Engineer: What are we working with?

Analyst: The target is a phage gp6-like head-tail connector protein from Bacillales, possibly one domain of it. The binder is an antibody Fv, with a heavy chain (HC) and a light chain (LC), each numbered straight along its sequence.

Target: MKPEEVPVEMLEDFKARMRIFHKTEDKNLRRLLSSSYAAVQSTCGKFDIKNNIEGEELVFERARYAYYDSVEFFEPNFVRRLHAFGMSLVVLEDETV

Starting binder: VH: QVHLQQSGAELMKPGASVKISCKATGYNFTHDHQEWVKQRPGHGLEWLGEIHFEKGETHYNEKFKGKATFTTDTSSNTAYMQLSSLTSEDSAVYYCSRRDPLFYDYYWGQGTSVTVSS VL: DIVMTQATPSIPVTPGESVSISCRSNKSKEELGVYMELYWFLQRPGQSPRLLIFRTYYLSSGVPDRFSGSGSGTAFTLRISRVEAADVGIYFCLQMTYDPPTFGAGTKLELK

The predicted pose of the binder on its target:
């Protein structure tokens, strides 16, 4: 997903979490969401953000850590949730095939 | 680990202004938000607004915009709230709280009683 | 503004019992309700409020695991297992999902 492809609803949901009420950072926030989606998929496996509540949550949490220049704390703090989400994607793929 | 110490009780006349302080001790995060909360008997708790402690950026509850003004002094690790044009409806206990939006640390001061008498 | 309702103003308990404290919003987006920015605080007599639960489910640092939070849609619950005397005080919720943040009126937990 390229930054310009981030849905307006996804951006606004993230801004609500961050309590950001202006539009002056929207370009940067789209970049953080895009890069975080790529990073979570690299760790856990590919998924559709619109159909995965836990996946979207992990993307938002990584983007939040990155916004505060603290991305190095994301994986250590989320190691169990990242593993569990990755395992859930493997199980779903097996059931689909 | 963070302690918030508020200034003492204030007895005020209608029409005056009052400034309440909230000093933090412990450690500083550059991303902390300083918040203010009003508590009146029978009215519960009302969120007044927040200020980014280091940047000074504010967001007010529209209900209190113009009534409350937030400032900070980063050198003394102190936040301030000024209440203007006091009326009896401003008589309340006012809390400061500090929220770290990254790690969800959330600390409250002891409260400051403001009494507006005729 | 979002109204947060704590319908029970006081709950008498005996130490060792389990108790649930409810908080309900008058507005929900189903997706946000799962991950709502809902906080639970305890204010013990003569003390500042202390954070117990953030984001509906998560224990704040130093909070015993006999506290737990849950929620779905508009309904949120703080559960306390094996209540202790030190747990007496006023429990209130705060939502920060919708602007402005709004508080519940509080539920007092008191010993029988």
């Amino acid at each position: 997903m390229k930054p310009e492809e981030v849905p307006v609803e996804m951006l606004e949901d993230f801004k609500a979490r961050m309590r950001i009420f202006h539009k002056t950072e929207d370009k940067n926030l789209r970049r953080l969401l895009s890069s975080s989606y790529a990073a979570v998929q690299s760790t856990c496996g590919k998924f559709d953000i619109k159909n995965n509540i836990e996946g979207e949550e992990l993307v938002f949490e990584r983007a939040r850590y990155a916004y505060y220049d603290s991305v190095e704390f994301f994986e250590p703090n989320f190691v169990r949730r990242l593993h569990a989400f990755g395992m859930s994607l493997v199980v779903l793929e097996d059931e689909t095939v | 680990q963070v302690h918030l110490q508020q200034s003492g009780a204030e007895l005020m006349k209608p029409g005056a202004s009052v400034k309440i302080s909230c000093k933090a001790t412990g450690y500083n995060f550059t991303h902390d938000h300083q918040e203010w909360v009003k508590q009146r008997p029978g009215h519960g708790l009302e969120w007044l607004g927040e200020i980014h402690f280091e940047k000074g950026e504010t967001h007010y509850n529209e209900k209190f915009k113009g009534k409350a003004t937030f400032t900070t002094d980063t050198s003394s690790n102190t936040a301030y709230m000024q209440l203007s044009s006091l009326t009896s409806e401003d008589s309340a206990v006012y809390y400061c709280s500090r929220r770290d939006p990254l790690f969800y640390d959330y600390y409250w001061g002891q409260g400051t009683s403001v009494t507006v008498s005729s | 503004d979002i109204v947060m309702t704590q319908a029970t103003p006081s709950i008498p308990v005996t130490p060792g019992e389990s108790v649930s404290i409810s908080c309900r919003s008058n507005k929900s987006k189903e997706e946000l309700g799962v991950y709502m920015e809902l906080y639970w605080f305890l204010q013990r007599p003569g003390q500042s409020p202390r954070l117990l639960i953030f984001r509906t489910y998560y224990l704040s640092s130093g909070v015993p695991d006999r506290f737990s939070g849950s929620g779905s849609g508009t309904a949120f619950t703080l559960r306390i297992s094996r209540v202790e005397a030190a747990d007496v005080g006023i429990y209130f919720c705060l939502q920060m999902t919708y602007d402005p943040p709004t508080f519940g009126a509080g539920t007092k937990l008191e010993l029988k």

Engineer: Where does the binder sit?

Analyst: Mostly on target helices. One stretch offers acids (Glu9, Asp13, Glu57, Glu61), another offers tyrosines (Tyr65, Tyr68) beside Arg64, and a loop presents Arg19 and Phe21. Structures and binding changes alike come from computation, not from measurement.

Engineer: The first mutant has arginine in place of HC His31, in CDR-H1. The histidine packs against target Tyr68. Does the swap reduce the binder's predicted affinity?

Analyst: No, it raises it, so Arg31 joins the working design. Arg31 still packs on Tyr68. Its longer side chain may cover more of that ring, though the listed contacts barely change.

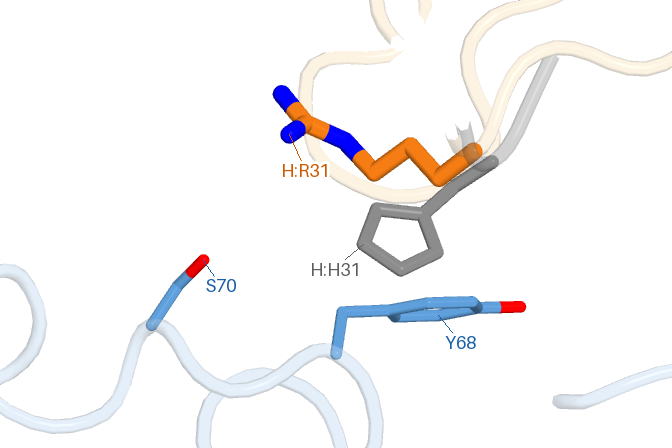
Arginine in place of HC His31 (orange over gray), with target Tyr68 and Ser70 in blue. Throughout, dashed lines are the polar contacts of just the one model drawn; the discussion ignores those that don't recur across predictions.

Engineer: Next, three swaps together: isoleucine in place of HC Leu102, glycine in place of LC Leu32 and phenylalanine in place of LC Tyr35. Leu102, in CDR-H3, packs on target Tyr65 and Tyr68 while its backbone hydrogen-bonds to Arg64. The two CDR-L1 residues have no steady contact. Is binding predicted to weaken?

Analyst: Yes, by a large margin, and the working design stands. The model gives no trustworthy placement for this mutant, so there are no new contacts to read and no way to divide the blame.

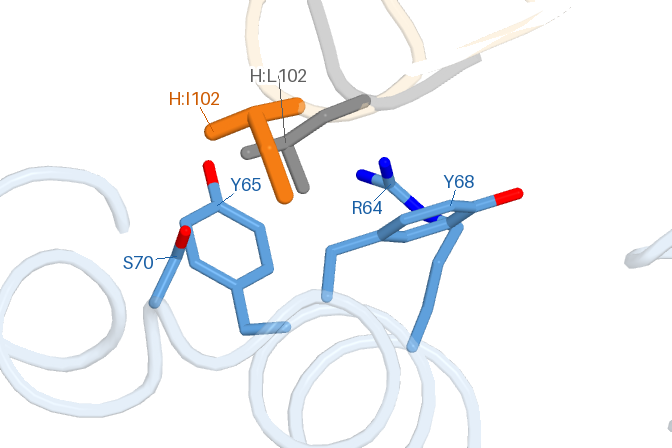
Isoleucine in place of HC Leu102, with target Arg64, Tyr65, Tyr68 and Ser70.

Engineer: Now glycine in place of LC Lys29, glutamine in place of LC Glu37 and asparagine in place of LC Asp99. Lys29 grazes target Glu9. Glu37 forms a salt bridge with Arg17 but sits near like-charged Glu57. Asp99, in CDR-L3, forms a salt bridge with Arg19 and packs on Phe21. Favourable or unfavourable?

Analyst: Unfavourable, by prediction; nothing is carried forward. The new pose is too uncertain to interpret. Glutamine and asparagine are uncharged, so lost pairing with the target's arginines is a likely factor.

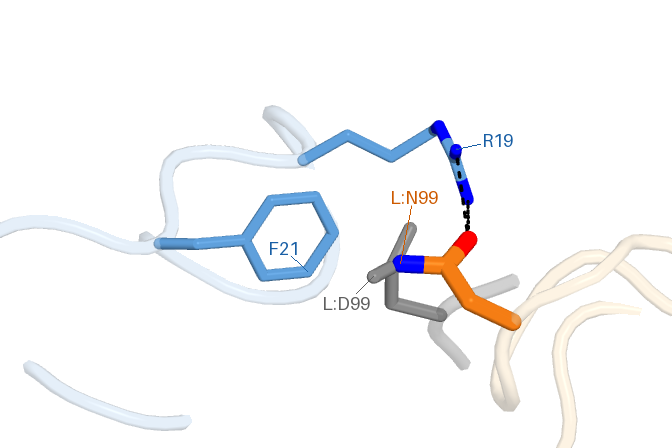
Asparagine in place of LC Asp99, with target Arg19 and Phe21.

Engineer: The next mutant has tyrosine in place of HC Leu102, asparagine in place of LC Glu37 and lysine in place of LC Tyr98. Leu102 and Glu37 hold the contacts already described; Tyr98 has no steady one. Will the binder engage the target more strongly?

Analyst: No, far less strongly, according to the model. The working design is unchanged. Again no dependable pose emerges. Tyrosine is bulkier than leucine and may not fit at 102, but the three swaps are not separated.

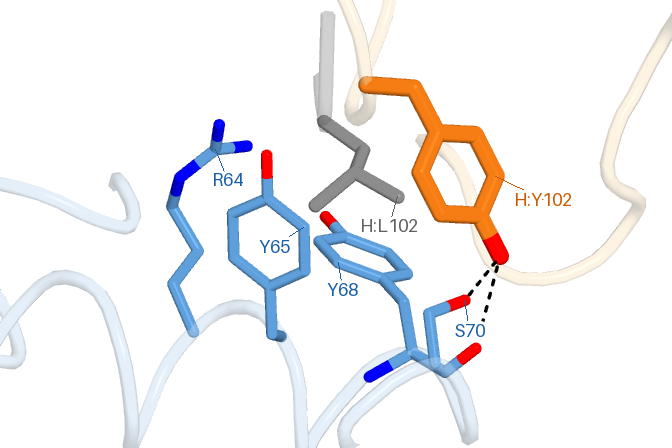
Tyrosine in place of HC Leu102, with target Arg64, Tyr65, Tyr68 and Ser70.

Engineer: Four swaps now: leucine in place of HC Tyr104, arginine in place of LC Gly33, phenylalanine in place of LC Tyr35 and aspartate in place of LC Glu37. Tyr104 packs on target Arg64, Gly33 brushes Glu9 and Asp13, Tyr35 has no steady contact, and Glu37 pairs with Arg17. Does this reduce predicted affinity?

Analyst: No, it raises it, and all four swaps are kept. Arg33 gains a salt bridge with Asp13, and Phe35 packs on Ile53 and Glu57. There are costs: Leu104 only skims Arg64, Asp37 loses the Arg17 pairing, and HC Phe103, LC Arg55 and LC Met96 each lose a contact. The new charge pairing at 33 may help outweigh them, but the group shares the credit.

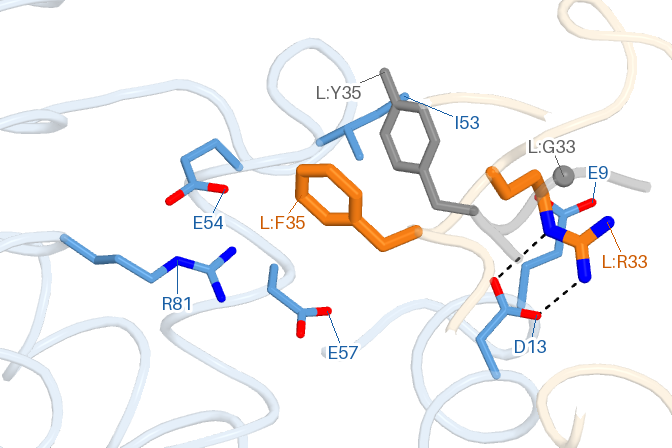
Phenylalanine in place of LC Tyr35 and arginine in place of LC Gly33, with target Glu9, Asp13, Ile53, Glu54, Glu57 and Arg81.

Engineer: Isoleucine in place of HC Leu102, this time alone. The leucine packs on target Tyr65, Tyr68 and Ser70, with its backbone bonded to Arg64. Does that weaken predicted binding?

Analyst: Yes, so Leu102 stays. Yet Ile102 keeps every one of those contacts, and HC Arg31 even gains a side-chain hydrogen bond to the backbone of Tyr67. The contacts don't explain the loss; the different shape of an equally sized side chain may matter.

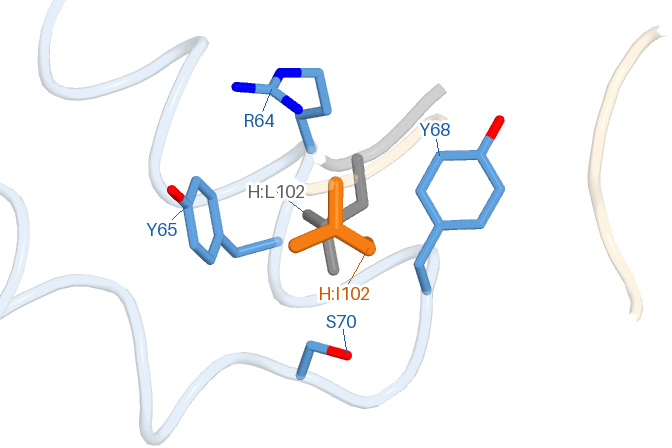
Isoleucine in place of HC Leu102 on its own, with target Arg64, Tyr65, Tyr68 and Ser70.

Engineer: Then tyrosine in place of HC Leu104, glycine in place of LC Arg33 and serine in place of LC Val34. Leu104 skims target Arg64, Arg33 pairs with Asp13, and Val34 packs on Asp13. Favourable or unfavourable?

Analyst: Unfavourable, the model says, and the working design holds. Tyr104 packs on Arg64 again, and LC Arg55 regains Glu57 but loses Glu61. Gly33 merely brushes Ile53, and Ser34 has no steady contact. Losing the positive charge opposite Asp13 probably contributes.

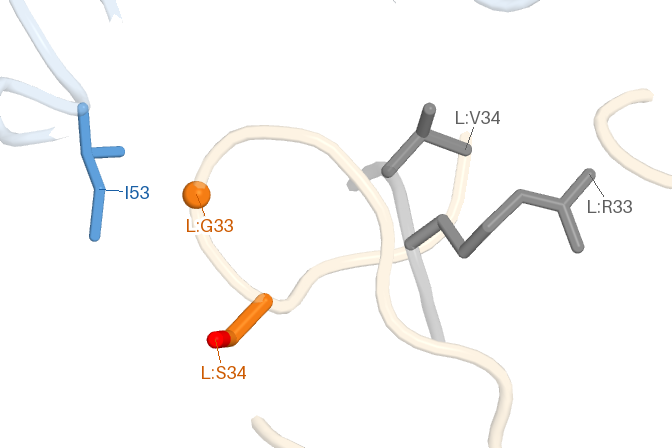
Serine in place of LC Val34 and glycine in place of LC Arg33, with target Ile53.

Engineer: Lysine in place of HC Glu54, arginine in place of HC Tyr106 and leucine in place of LC Glu31. None has a steady target contact in the working design. Will the binder engage more strongly?

Analyst: Yes, more strongly, by prediction. All three swaps are carried forward. The new residues make no steady contact either, but LC Arg33 now also pairs with Glu9, and LC Met96 packs on Arg19. Removing a negative charge at LC 31, close to Arg33 in sequence, may favour that pairing with the target's acids; the swaps are not isolated.

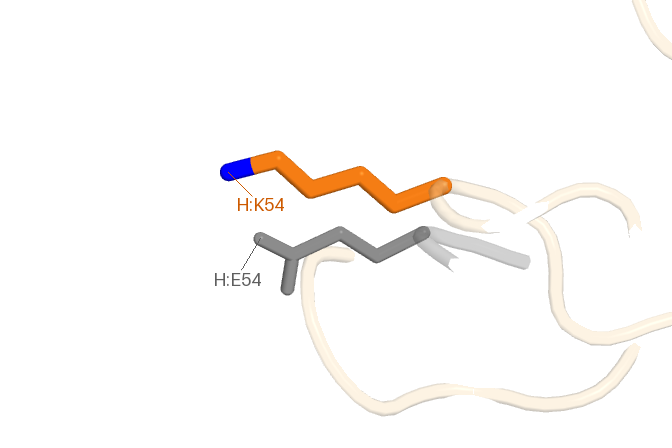
Lysine in place of HC Glu54, with no target residue close enough to be drawn.

Engineer: A single swap: valine in place of HC Pro101, in CDR-H3. The proline packs on target Tyr68, and its backbone hydrogen-bonds to Arg64. Does valine reduce predicted affinity?

Analyst: Yes, it reduces it greatly, so Pro101 remains. Val101 shows the same two contacts, which leaves the size of the drop unexplained.

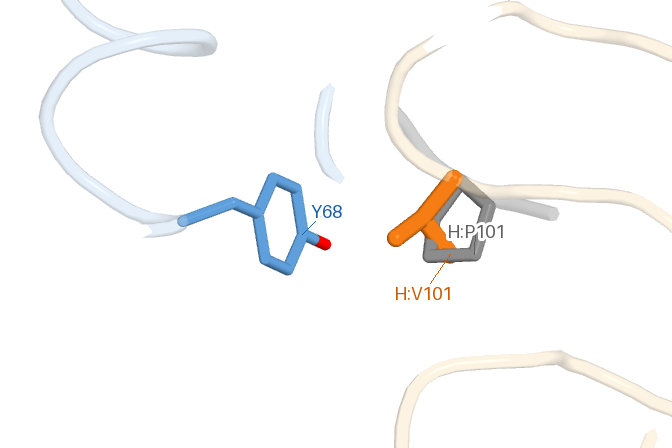
Valine in place of HC Pro101, with target Tyr68.

Engineer: Histidine in place of HC Arg31, asparagine in place of LC Arg55 and isoleucine in place of LC Thr97. Arg31 packs on target Tyr68. Arg55, in CDR-L2, pairs with Glu61 and packs on Arg17, despite like charges at Arg17 and Arg64. Thr97 grazes Ala16. Does this weaken predicted binding?

Analyst: Yes, severely; none of it is kept. His31 still packs on Tyr68, but Asn55 and Ile97 hold nothing steadily. Asparagine has no charge to pair with Glu61, a plausible part of the loss.

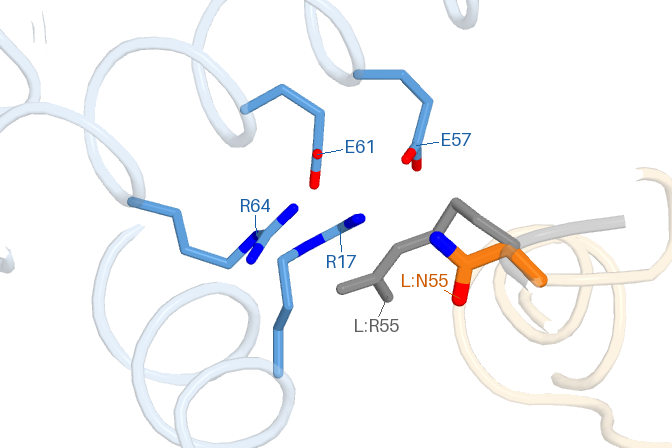
Asparagine in place of LC Arg55, with target Arg17, Glu57, Glu61 and Arg64.

Engineer: Valine in place of HC Leu102, isoleucine in place of LC Phe35, histidine in place of LC Tyr57 and phenylalanine in place of LC Tyr58. Leu102 touches the tyrosines as before, Phe35 packs on target Ile53 and Glu57, Tyr57 skims Arg81, and Tyr58 hydrogen-bonds to Arg81. Favourable or unfavourable?

Analyst: Unfavourable, as modelled, and the working design stays put. Val102 and Ile35 keep their contacts. His57 loses its touch, and Phe58 only grazes Arg81. Phenylalanine lacks tyrosine's hydroxyl, which fits the missing hydrogen bond, though its share of the loss is unknown.

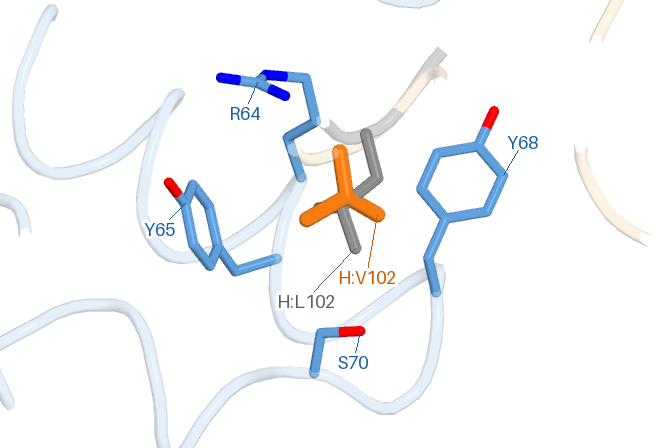
Valine in place of HC Leu102, with target Arg64, Tyr65, Tyr68 and Ser70.

Engineer: Four CDR-H3 swaps: tryptophan in place of HC Arg99, glycine in place of HC Leu102, leucine in place of HC Phe103 and tyrosine in place of HC Leu104. Arg99 lies near like-charged target Arg19, Leu102 packs on the tyrosines, Phe103 packs on Phe73, and Leu104 skims Arg64. Will the binder engage more strongly?

Analyst: No, far less strongly, by prediction. The earlier loop is retained. The mutant's placement is unreliable. Glycine has no side chain to pack on the tyrosines, which may contribute, but four changes are entangled.

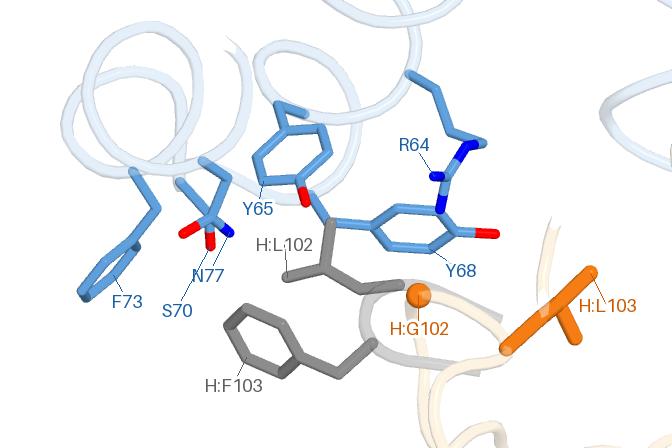
Glycine in place of HC Leu102 and leucine in place of HC Phe103, with target Arg64, Tyr65, Tyr68, Ser70, Phe73 and Asn77.

Engineer: Isoleucine in place of HC Leu102, valine in place of LC Leu32 and valine in place of LC Tyr57. Leu102 has its usual contacts, Leu32 has none that is steady, and Tyr57 skims target Arg81. Does this reduce predicted affinity?

Analyst: Yes, by a lot, and the swaps are dropped. Ile102 again keeps its contacts and Val32 grazes Ile53, but Val57 loses Arg81. Nearby, Arg33, Val34 and Phe35 each lose packing, on Glu9, Asp13 and Ile53. That thinner light-chain contact may underlie the drop.

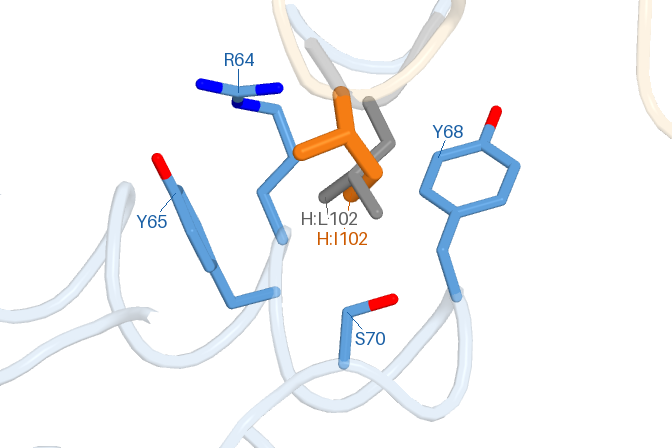
Isoleucine in place of HC Leu102, with target Arg64, Tyr65, Tyr68 and Ser70.

Engineer: Methionine in place of HC Pro101, alone. The proline packs on target Tyr68, with its backbone bonded to Arg64. Does that weaken predicted binding?

Analyst: No, it strengthens it by a wide margin, and Met101 enters the working design. It keeps both contacts and also packs on Arg19. HC Trp47 gives up its packing there, and LC Arg33 loses Glu9 but keeps Asp13. Methionine's longer nonpolar side chain probably accounts for the added contact.

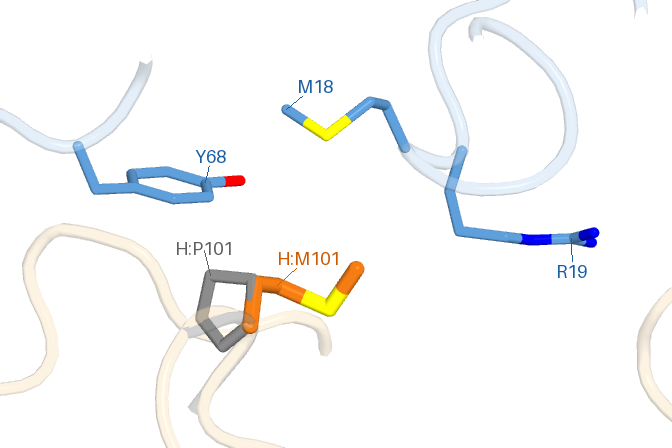
Methionine in place of HC Pro101, with target Met18, Arg19 and Tyr68.

Engineer: Valine in place of HC His59, leucine in place of HC Phe103, leucine in place of LC Arg33 and histidine in place of LC Arg55. His59 packs on target Phe21, Phe103 grazes Tyr65, Phe73 and Asn77, Arg33 pairs with Asp13, and Arg55 pairs with Glu61. Favourable or unfavourable?

Analyst: Strongly unfavourable, by prediction; the working design is untouched. No pose can be relied on. Leucine cannot pair with Asp13, so lost charge at 33 is one likely factor among four changes.

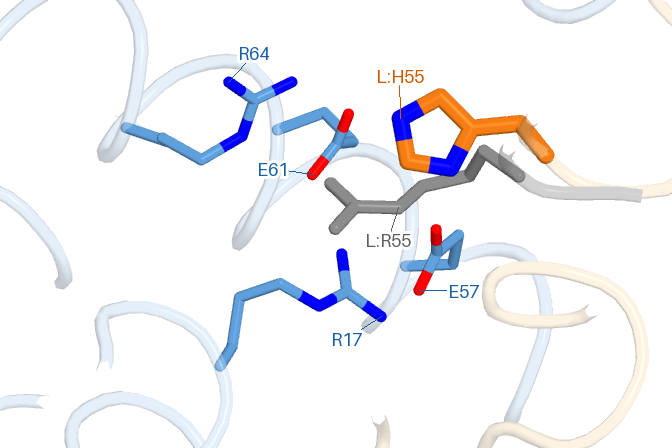
Histidine in place of LC Arg55, with target Arg17, Glu57, Glu61 and Arg64.

Engineer: Serine in place of LC Val34, now alone. The valine packs on target Asp13. Will the binder engage more strongly?

Analyst: No, less strongly, the model predicts, so Val34 stays. Ser34 only brushes Glu56 and Phe60. Being smaller and more polar, it probably gives up useful packing.

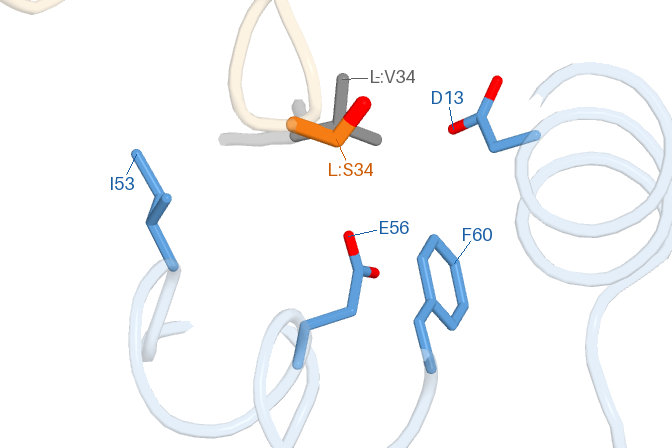
Serine in place of LC Val34, with target Asp13, Ile53, Glu56 and Phe60.

Engineer: Glycine in place of LC Pro101, in CDR-L3. The proline grazes target Arg19. Does the swap reduce predicted affinity?

Analyst: Yes, it reduces it, and Pro101 is kept. Gly101 has no steady contact, consistent with the loss of a side chain beside Arg19.

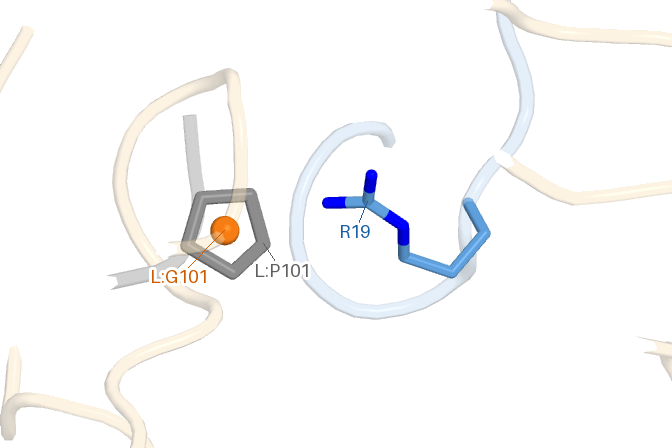
Glycine in place of LC Pro101, with target Arg19.

Engineer: Which design ends up best?

Analyst: The mutant with methionine at HC 101, carrying all the earlier kept swaps. It is predicted to bind far better than the start, with a confidently modelled interface.

Final binder: VH: QVHLQQSGAELMKPGASVKISCKATGYNFTRDHQEWVKQRPGHGLEWLGEIHFKKGETHYNEKFKGKATFTTDTSSNTAYMQLSSLTSEDSAVYYCSRRDMLFLDRYWGQGTSVTVSS VL: DIVMTQATPSIPVTPGESVSISCRSNKSKELLRVFMDLYWFLQRPGQSPRLLIFRTYYLSSGVPDRFSGSGSGTAFTLRISRVEAADVGIYFCLQMTYDPPTFGAGTKLELK

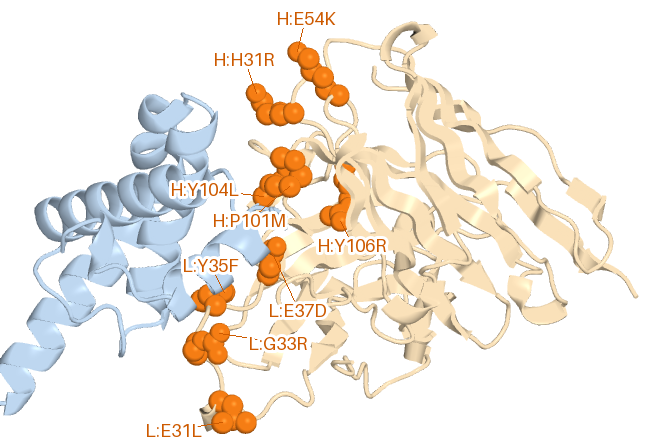
The whole final complex, target pale blue and binder pale orange, with side chains that differ from the start as orange spheres.

Engineer: What does this target want from a binder?

Analyst: The predictions favor a nonpolar heavy-chain centre flanked by well-placed charges. At HC 101, methionine beats proline, and valine is much worse than proline. At HC 102, keep leucine: isoleucine alone loses, and valine, tyrosine and glycine appear only in losing groups. At HC 31, arginine beats histidine against Tyr68.

On the light chain, Val34 and Pro101 each outperform their single replacements, serine and glycine. Positive charge at 33 and 55 suits Asp13 and Glu61, while Asp99 suits Arg19 and Tyr58 suits Arg81; the evidence at those four positions comes from grouped swaps, so it is weaker. Phe35 is unsettled, having appeared in both a losing and a winning group.

Avoid stripping charge from paired positions or trimming side chains that pack. And don't trust preserved contacts alone: isoleucine at HC 102 and valine at HC 101 keep theirs and are still predicted to bind less well.